# Mutating a nanobody against the MinC C-terminal domain

A glutamate in one of the target's loops, with the binder's CDR2 resting against it, marks this site. Nearby lie nonpolar strand residues and loops rich in glycine, asparagine and acidic side chains. The target is a Campylobacterales protein containing the C-terminal domain of the septum formation inhibitor MinC, and the binder is a 126-residue nanobody.

Target sequence: MKVKQYSVKVFEINIESQSSFLTFMDKNIIMLKHYLIYLRGEITPAIEEYLNKNDITYTTRLSLSDTKHQDLVLKQSDLKIIDEIVRSGQDIKVASDLLILNRVNSGAKLQVEGNLIITGVVDGMIFCNGDFMLVKTSSKAMIVFNGVEIDGSLLQNKFNKIIFNGDEIIVTPIAKEPKWA

Starting nanobody: QVQLVESGGGLVQAGGSLRLSCAASGRTINIYAMGWFRQAPGKEREIVGAITNFLDRTYYADSVRGRVTISRDYAQNTVYLQMNSLKPEDTAVYYCAAMLRRSKDDTYSESEFNYWGQGTQVTVSS

A model of the two together, with the target as the first chain:
Amino acid sequence: MKVKQYSVKVFEINIESQSSFLTFMDKNIIMLKHYLIYLRGEITPAIEEYLNKNDITYTTRLSLSDTKHQDLVLKQSDLKIIDEIVRSGQDIKVASDLLILNRVNSGAKLQVEGNLIITGVVDGMIFCNGDFMLVKTSSKAMIVFNGVEIDGSLLQNKFNKIIFNGDEIIVTPIAKEPKWA
Amino acid sequence: QVQLVESGGGLVQAGGSLRLSCAASGRTINIYAMGWFRQAPGKEREIVGAITNFLDRTYYADSVRGRVTISRDYAQNTVYLQMNSLKPEDTAVYYCAAMLRRSKDDTYSESEFNYWGQGTQVTVSS
Repeated sequence: MKVKQYSVKVFEINIESQSSFLTFMDKNIIMLKHYLIYLRGEITPAIEEYLNKNDITYTTRLSLSDTKHQDLVLKQSDLKIIDEIVRSGQDIKVASDLLILNRVNSGAKLQVEGNLIITGVVDGMIFCNGDFMLVKTSSKAMIVFNGVEIDGSLLQNKFNKIIFNGDEIIVTPIAKEPKWA
Repeated sequence: QVQLVESGGGLVQAGGSLRLSCAASGRTINIYAMGWFRQAPGKEREIVGAITNFLDRTYYADSVRGRVTISRDYAQNTVYLQMNSLKPEDTAVYYCAAMLRRSKDDTYSESEFNYWGQGTQVTVSS
């Protein structure tokens, strides 16, 4: 028997209404698939169907042994969103998680301390120190993930999930290209 | 490949403050984190703190927590160690070090650092 232990980031979502929840999920589905989702509030049949249809990993029962973090710290998990082309000559530095909803042109540079998702094609330079990236690159791109340069020829102009699992970096092509809204 | 040069050491009275600098040059593109270590006379070298290459993810040893701050100037490839409320036991040679890749389980042990500066002496008098 082989046992592995992980640390994972958790999104806690307080469901106030079905419509607001579904709207939030639709906007953020690509990012949320990489987190454990902790749901509080009423889970209607429509919400349950949505979660199952989209293969979302969630729980309604999360027993946290470190009770002090619940009492003392309002932690804001910042997500920065860029909804425009990242152009040549831009040097973007982000302390948080970053979602880019457009392409990253050759001559652009991204430096991200958090997780990184880019829905458009990357031709530029990416430096990411997060736990994962989801990116599609051309042969022009340069990627450094947690200090390790990723050979762009291994990414094969596909969407790839690139993960640091606590020890190693794992590159996994996504067999089905995501459809963006 | 990476060269690290510390500066800013010297003599300071107890209760005083001192700011150390570490300028990095060479192939810095692959640096994951920078660290500060110190070695007091007759003691083993110990971590003071670390900062990730791009942003404010920091670690501080318990012995200095609350009295030191690590910051970075990205334009000059320079990392700073601001030390306040200095004590005689802070007397040591302070070393800057560079970690090239993220370590297993996010540890900052001496063995995880690949490049080292020459050290700068800090002396805290009573």

All structures are models, and all binding effects are computed from them rather than measured. Numbering runs sequentially along each chain, without an antibody scheme. Mutations are always in the binder, and each candidate is built on and compared with the incumbent, the best design so far.

## 1. R102N

Binder Arg102, in CDR3, forms a salt bridge with target Asp131, hydrogen-bonds to the backbones of Gly130 and Asn146, and lies against Asn146 and Phe164. With R102N, predicted binding weakens sharply.

No reliable pose emerges. Asparagine is short and neutral, so it probably cannot replace arginine's reach or charge.

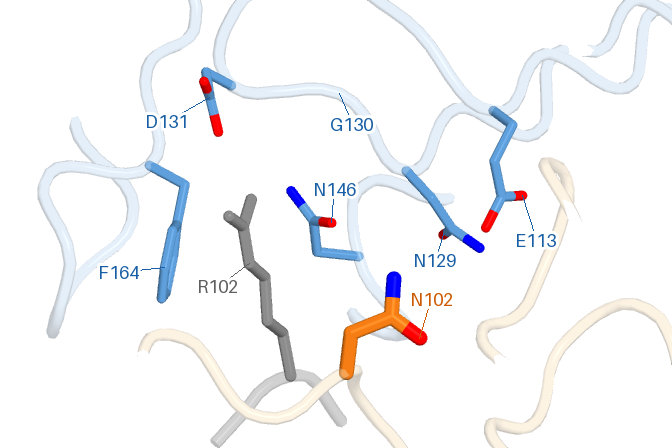
R102N overlaid on the earlier pose near target Gly130, Asp131, Asn146 and Phe164, with the old side chain gray, the new one orange and target residues blue. These views use one predicted model apiece and draw its polar contacts as dashes; the text goes by what most predictions agree on, which may be fewer bonds.

## 2. F54Y and L55Q

In CDR2, Phe54 rests on target Gln111, Phe127 and Asn129, and Leu55 on Val94, Ala95 and Glu113. According to the prediction, the pair makes the binder far worse at holding the target.

The binder's placement becomes uncertain. Both mutations add polar groups that may be costly to bury, though their effects cannot be separated.

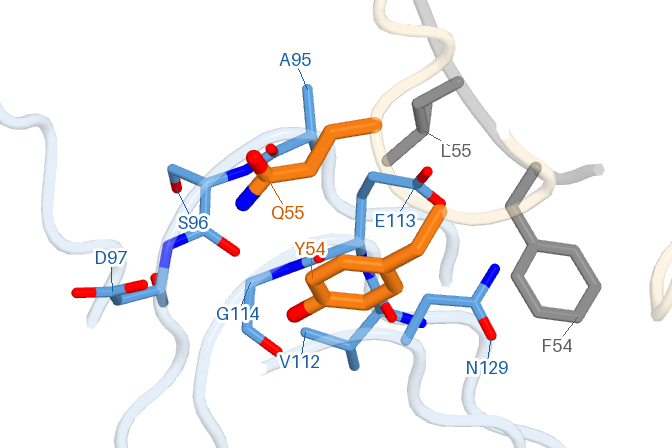
F54Y and L55Q overlaid on the earlier pose near target Ala95, Val112, Glu113 and Asn129.

## 3. F54I and S111E

This candidate replaces the Phe54 ring, which lies on target Gln111, Phe127 and Asn129, and the binder's Ser111, which has no lasting target contact. The modelled interaction gains strength over the incumbent, and both mutations carry forward.

Ile54 keeps the ring's partners and adds target Val112, Glu113 and Cys128, while binder Glu111 still makes no steady contact. A better fit for the branched side chain is plausible, but neither mutation is tested alone.

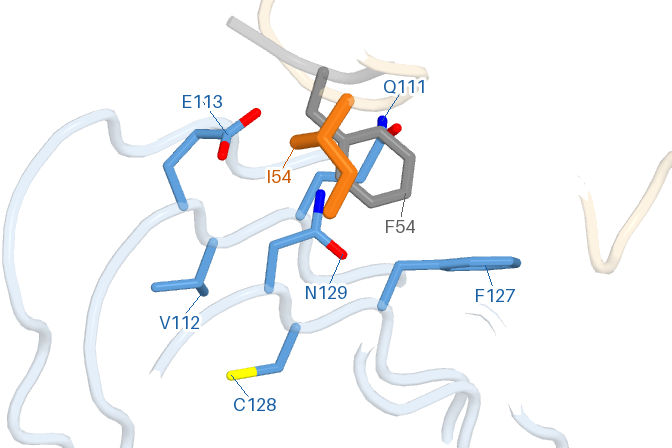
F54I among target Gln111, Val112, Glu113, Phe127, Cys128 and Asn129.

## 4. L55R and R102K

Binder Leu55 now touches target Lys93, Val94, Ala95 and Glu113, with a backbone hydrogen bond to the last. Arg102 still holds Asp131 and its neighbors. In the computed assessment, this candidate underperforms the incumbent by a wide margin.

No dependable pose is found. Lysine keeps the charge but lacks arginine's flat, hydrogen-bonding tip, while Arg55 brings bulk and charge near target Lys93. Either could be responsible.

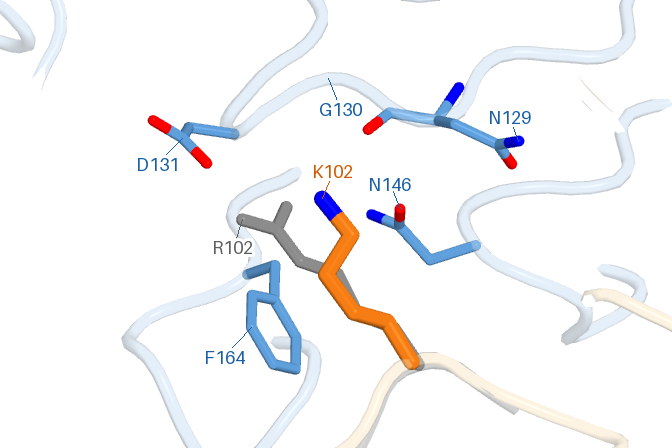
R102K overlaid on the earlier pose near target Gly130, Asp131, Asn146 and Phe164.

## 5. L55V

Here Leu55, spanning target Lys93 to Ala95 and Glu113, is shortened by one carbon. The predicted effect on binding is to improve it, and Val55 joins the incumbent.

Valine touches only Ala95 and Glu113. The backbone hydrogen bond disappears, as does binder Ile54's contact with Glu113. The contacts do not explain the gain, though a compact side chain may sit more comfortably here.

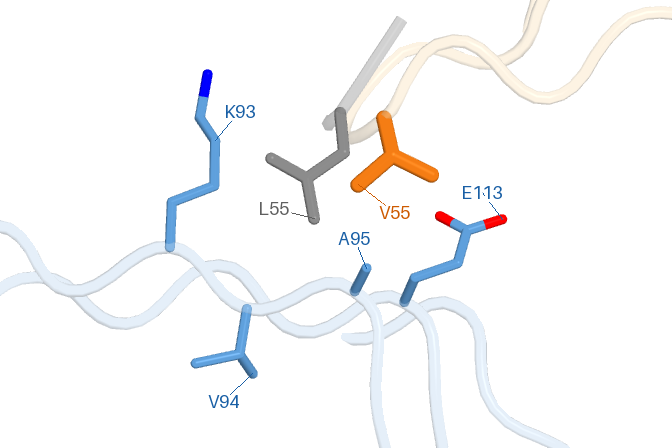
L55V beside target Lys93, Val94, Ala95 and Glu113.

## 6. I29L and R57P

Ile29, in CDR1, sits on target Phe127 and Met142, and Arg57, in CDR2, forms a salt bridge with Glu113. With both replaced, binding is expected to decrease relative to the incumbent.

Leu29 keeps the same partners, while Pro57 touches Glu113 without pairing with its charge. That loss or proline's backbone constraint could matter, but leucine is not ruled out.

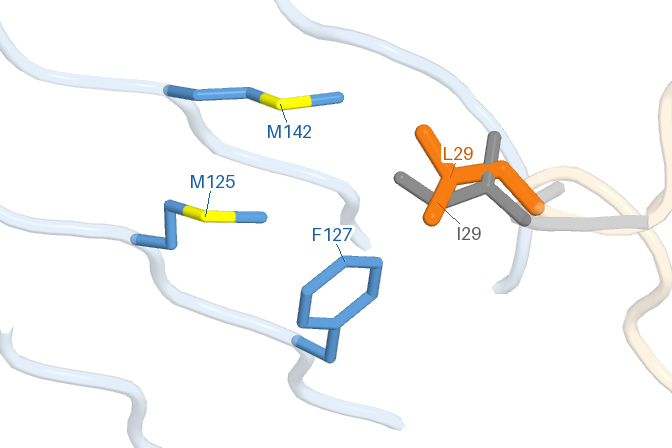
I29L beside target Met125, Phe127 and Met142.

## 7. N53K and R57L

In CDR2, Asn53 hydrogen-bonds to target Asn129, and Arg57 pairs with Glu113. With N53K and R57L, modelled binding weakens greatly.

The pose is too uncertain to read contacts from. Changing both polar partners together may leave the loop poorly anchored.

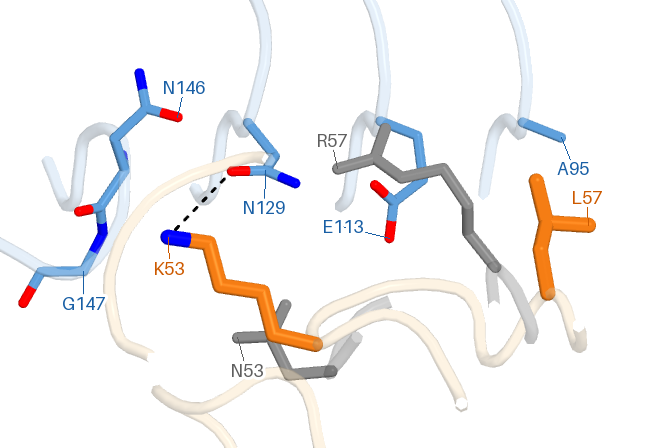
N53K and R57L near target Ala95, Glu113, Asn129 and Asn146.

## 8. V55T and D105I

Binder Val55 lies against target Ala95 and Glu113, while Asp105, in CDR3, shares a backbone hydrogen bond with Gly166. The prediction has this candidate holding the target much less well.

Thr55 hydrogen-bonds to Glu113, binder Ile54 regains contact there, and Lys104 gains a salt bridge with target Asp167. Ile105, however, loses Gly166 and touches target Tyr6. A shifted CDR3 or the more polar residue 55 may outweigh the new bonds.

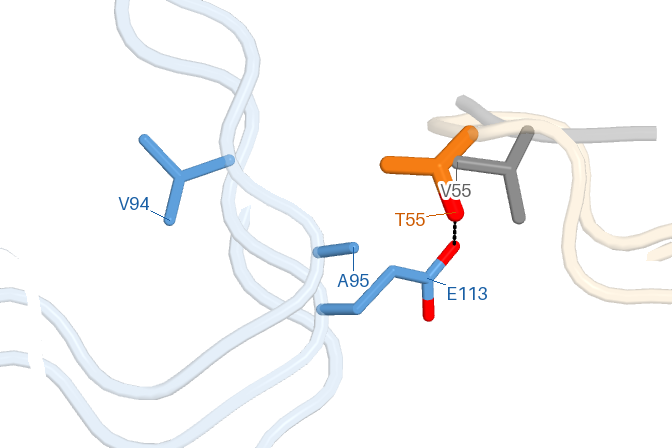
V55T beside target Val94, Ala95 and Glu113.

## 9. Y32F and T52R

Tyr32, in CDR1, rests on target Asn129 and Asn146, while Thr52, in CDR2, now only grazes Glu113. The predicted interaction gains strength, and the incumbent takes both mutations.

Phe32 keeps the same partners without the hydroxyl, and Arg52 joins Arg57 in forming a salt bridge with Glu113. The added charge pairing is an attractive explanation, although Y32F may also contribute.

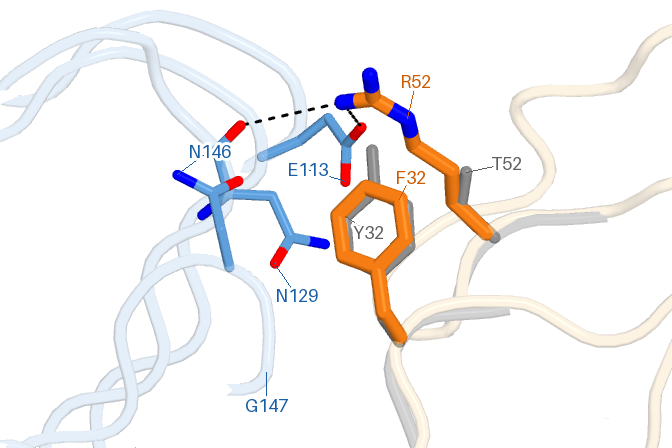
Y32F and T52R near target Glu113, Asn129, Asn146 and Gly147.

## 10. S103L

Ser103, in CDR3, lightly brushes target Phe164 and Gly166. As modelled, S103L falls far short of the incumbent.

Leucine makes no firmer contact. Binder Arg102 gains a hydrogen bond to target Asn129's backbone, but Lys104 trades Asp167 for Gly166, and Asp105 loses its backbone bond to Gly166. The extra bulk seems to displace the loop.

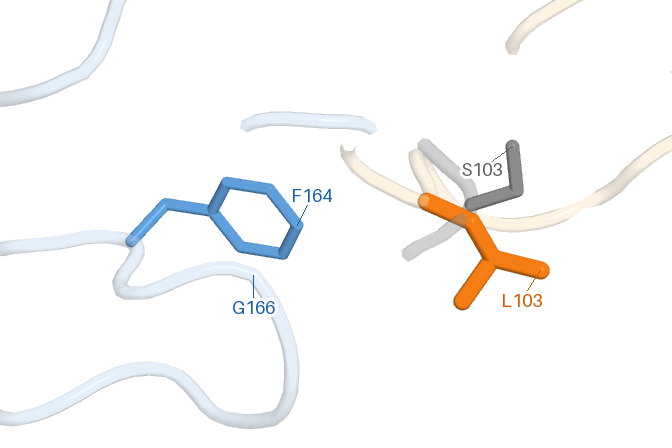
S103L near target Phe164 and Gly166, with the old binder overlaid on the new pose.

## 11. K104Y

Lys104, in CDR3, lies along target Asp167. The computed effect of K104Y is to reduce binding substantially.

Tyrosine touches both Gly166 and Asp167, yet removes a positive charge beside an acidic loop. That charge may count even without a salt bridge.

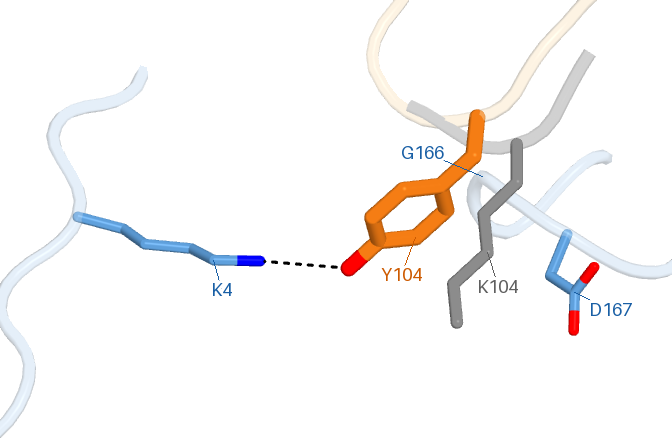
K104Y near target Lys4, Gly166 and Asp167.

## 12. R57K and R101N

Arg57 pairs with target Glu113, while Arg101, in CDR3, rests on Val148 and hydrogen-bonds to Asp167's backbone. With this pair of mutations, binding is expected to decrease.

Lys57 scarcely reaches Glu113. Asn101 keeps Val148 but bonds to Gly147's backbone instead, and binder Asn30 loses its own bond there. Shorter reach at either position could explain the decline.

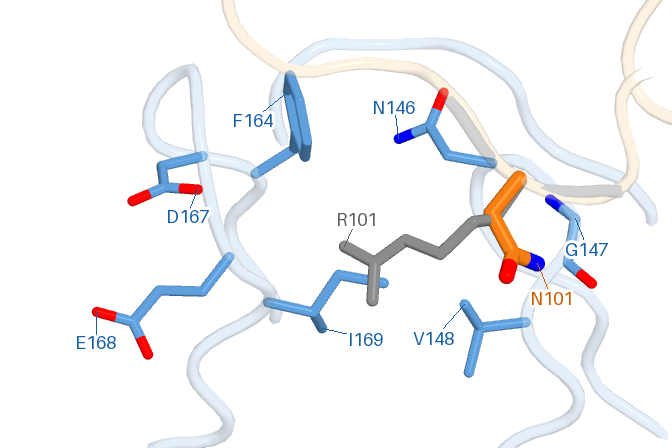
R101N near target Asn146, Gly147, Val148 and Asp167.

## 13. R102Y

Binder Arg102 still links target Gly130, Asp131, Asn146 and Phe164. With R102Y, predicted binding drops steeply.

No convincing pose remains. A ring might suit Phe164 but cannot form the salt bridge with Asp131. Together with the asparagine and lysine candidates, this suggests a need for arginine's shape as well as its charge.

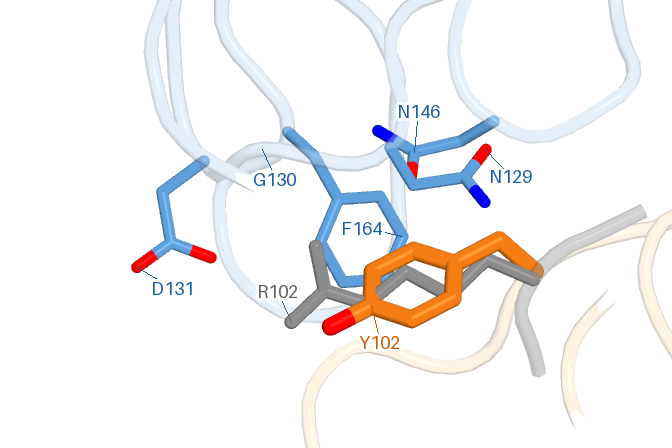
R102Y overlaid on the earlier pose near target Gly130, Asp131, Asn146 and Phe164.

## 14. I29M and R57H

Binder Ile29 covers target Phe127 and Met142, and Arg57 pairs with Glu113. According to the prediction, this candidate holds the target about as well as the incumbent, which stays.

Met29 touches only Phe127, and His57 hydrogen-bonds to Glu113. Binder Arg27 loses its salt bridge with target Glu149, and Asn30 and Arg101 lose their bonds to the target backbone. The contacts do not explain the level result, but a hydrogen bond at 57 may suffice with Arg52 present.

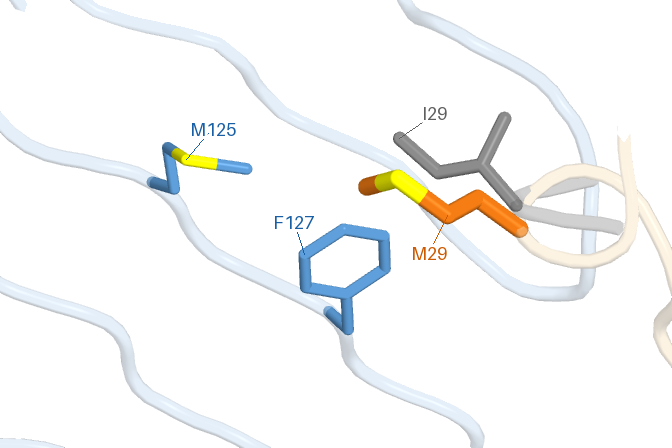
I29M near target Met125 and Phe127, with the old binder overlaid on the new pose.

## 15. V55Y

Binder Val55 touches target Ala95 and Glu113. The modelled interaction of the V55Y candidate loses strength against the incumbent.

Tyrosine adds contact with Lys93 and Val94 and hydrogen-bonds to Lys93's backbone. As with leucine, a broader footprint does worse than valine's, suggesting that bulk is unhelpful here.

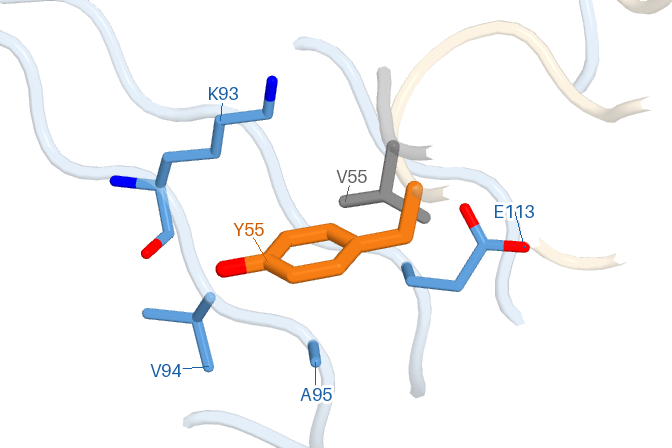
V55Y beside target Lys93, Val94, Ala95 and Glu113.

## 16. K104R

Binder Lys104 again starts against target Asp167. In the computed comparison, K104R performs like the incumbent and is not adopted.

Arginine keeps the contact and adds a salt bridge. Set beside the tyrosine result, this suggests that a flexible, positive side chain matters more than the exact pairing.

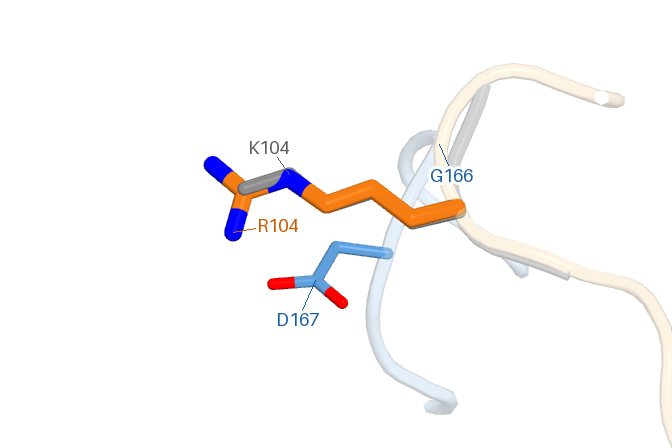
K104R near target Gly166 and Asp167, with the old binder overlaid on the new pose.

## The final design and what the target favors

The best design is candidate 9, carrying Y32F, T52R, F54I, L55V and S111E. Its interface is modelled with confidence, and its predicted binding is far better than the starting nanobody's.

Final nanobody: QVQLVESGGGLVQAGGSLRLSCAASGRTINIFAMGWFRQAPGKEREIVGAIRNIVDRTYYADSVRGRVTISRDYAQNTVYLQMNSLKPEDTAVYYCAAMLRRSKDDTYSEEEFNYWGQGTQVTVSS

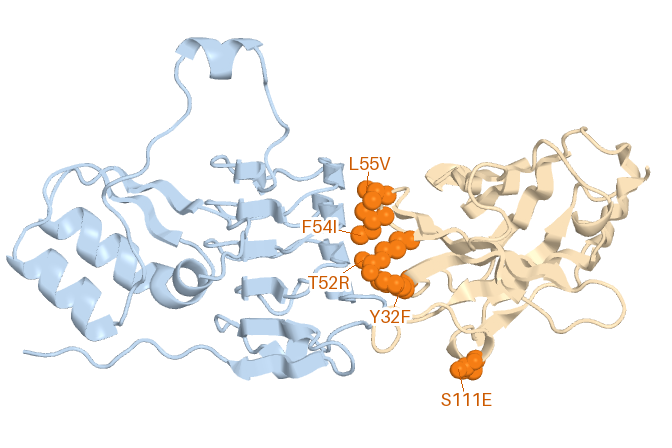
The final complex, with the target pale blue, the binder pale orange and side chains that differ from the start as orange spheres.

The predictions favor arginine at binder position 102, facing target Asp131, and lysine or arginine at 104, beside Asp167. Around target Glu113, they favor arginine at 52 with arginine or perhaps histidine at 57, although these positions only change alongside others.

Compact nonpolar side chains suit the CDR2 tip: valine at 55 against target Ala95, and probably isoleucine at 54 against Val112 and Phe127. The best design also keeps nonpolar Ile29 on target Phe127 and Met142, Phe32 against Asn129 and Asn146, Asn53 bonded to Asn129, and Arg101 on Val148.

The models argue against replacing Arg102, adding bulk at 55 or 103, removing the charge at 104, or disturbing Asp105's backbone bond to target Gly166. Extra contacts alone do not reliably improve predicted binding at this site.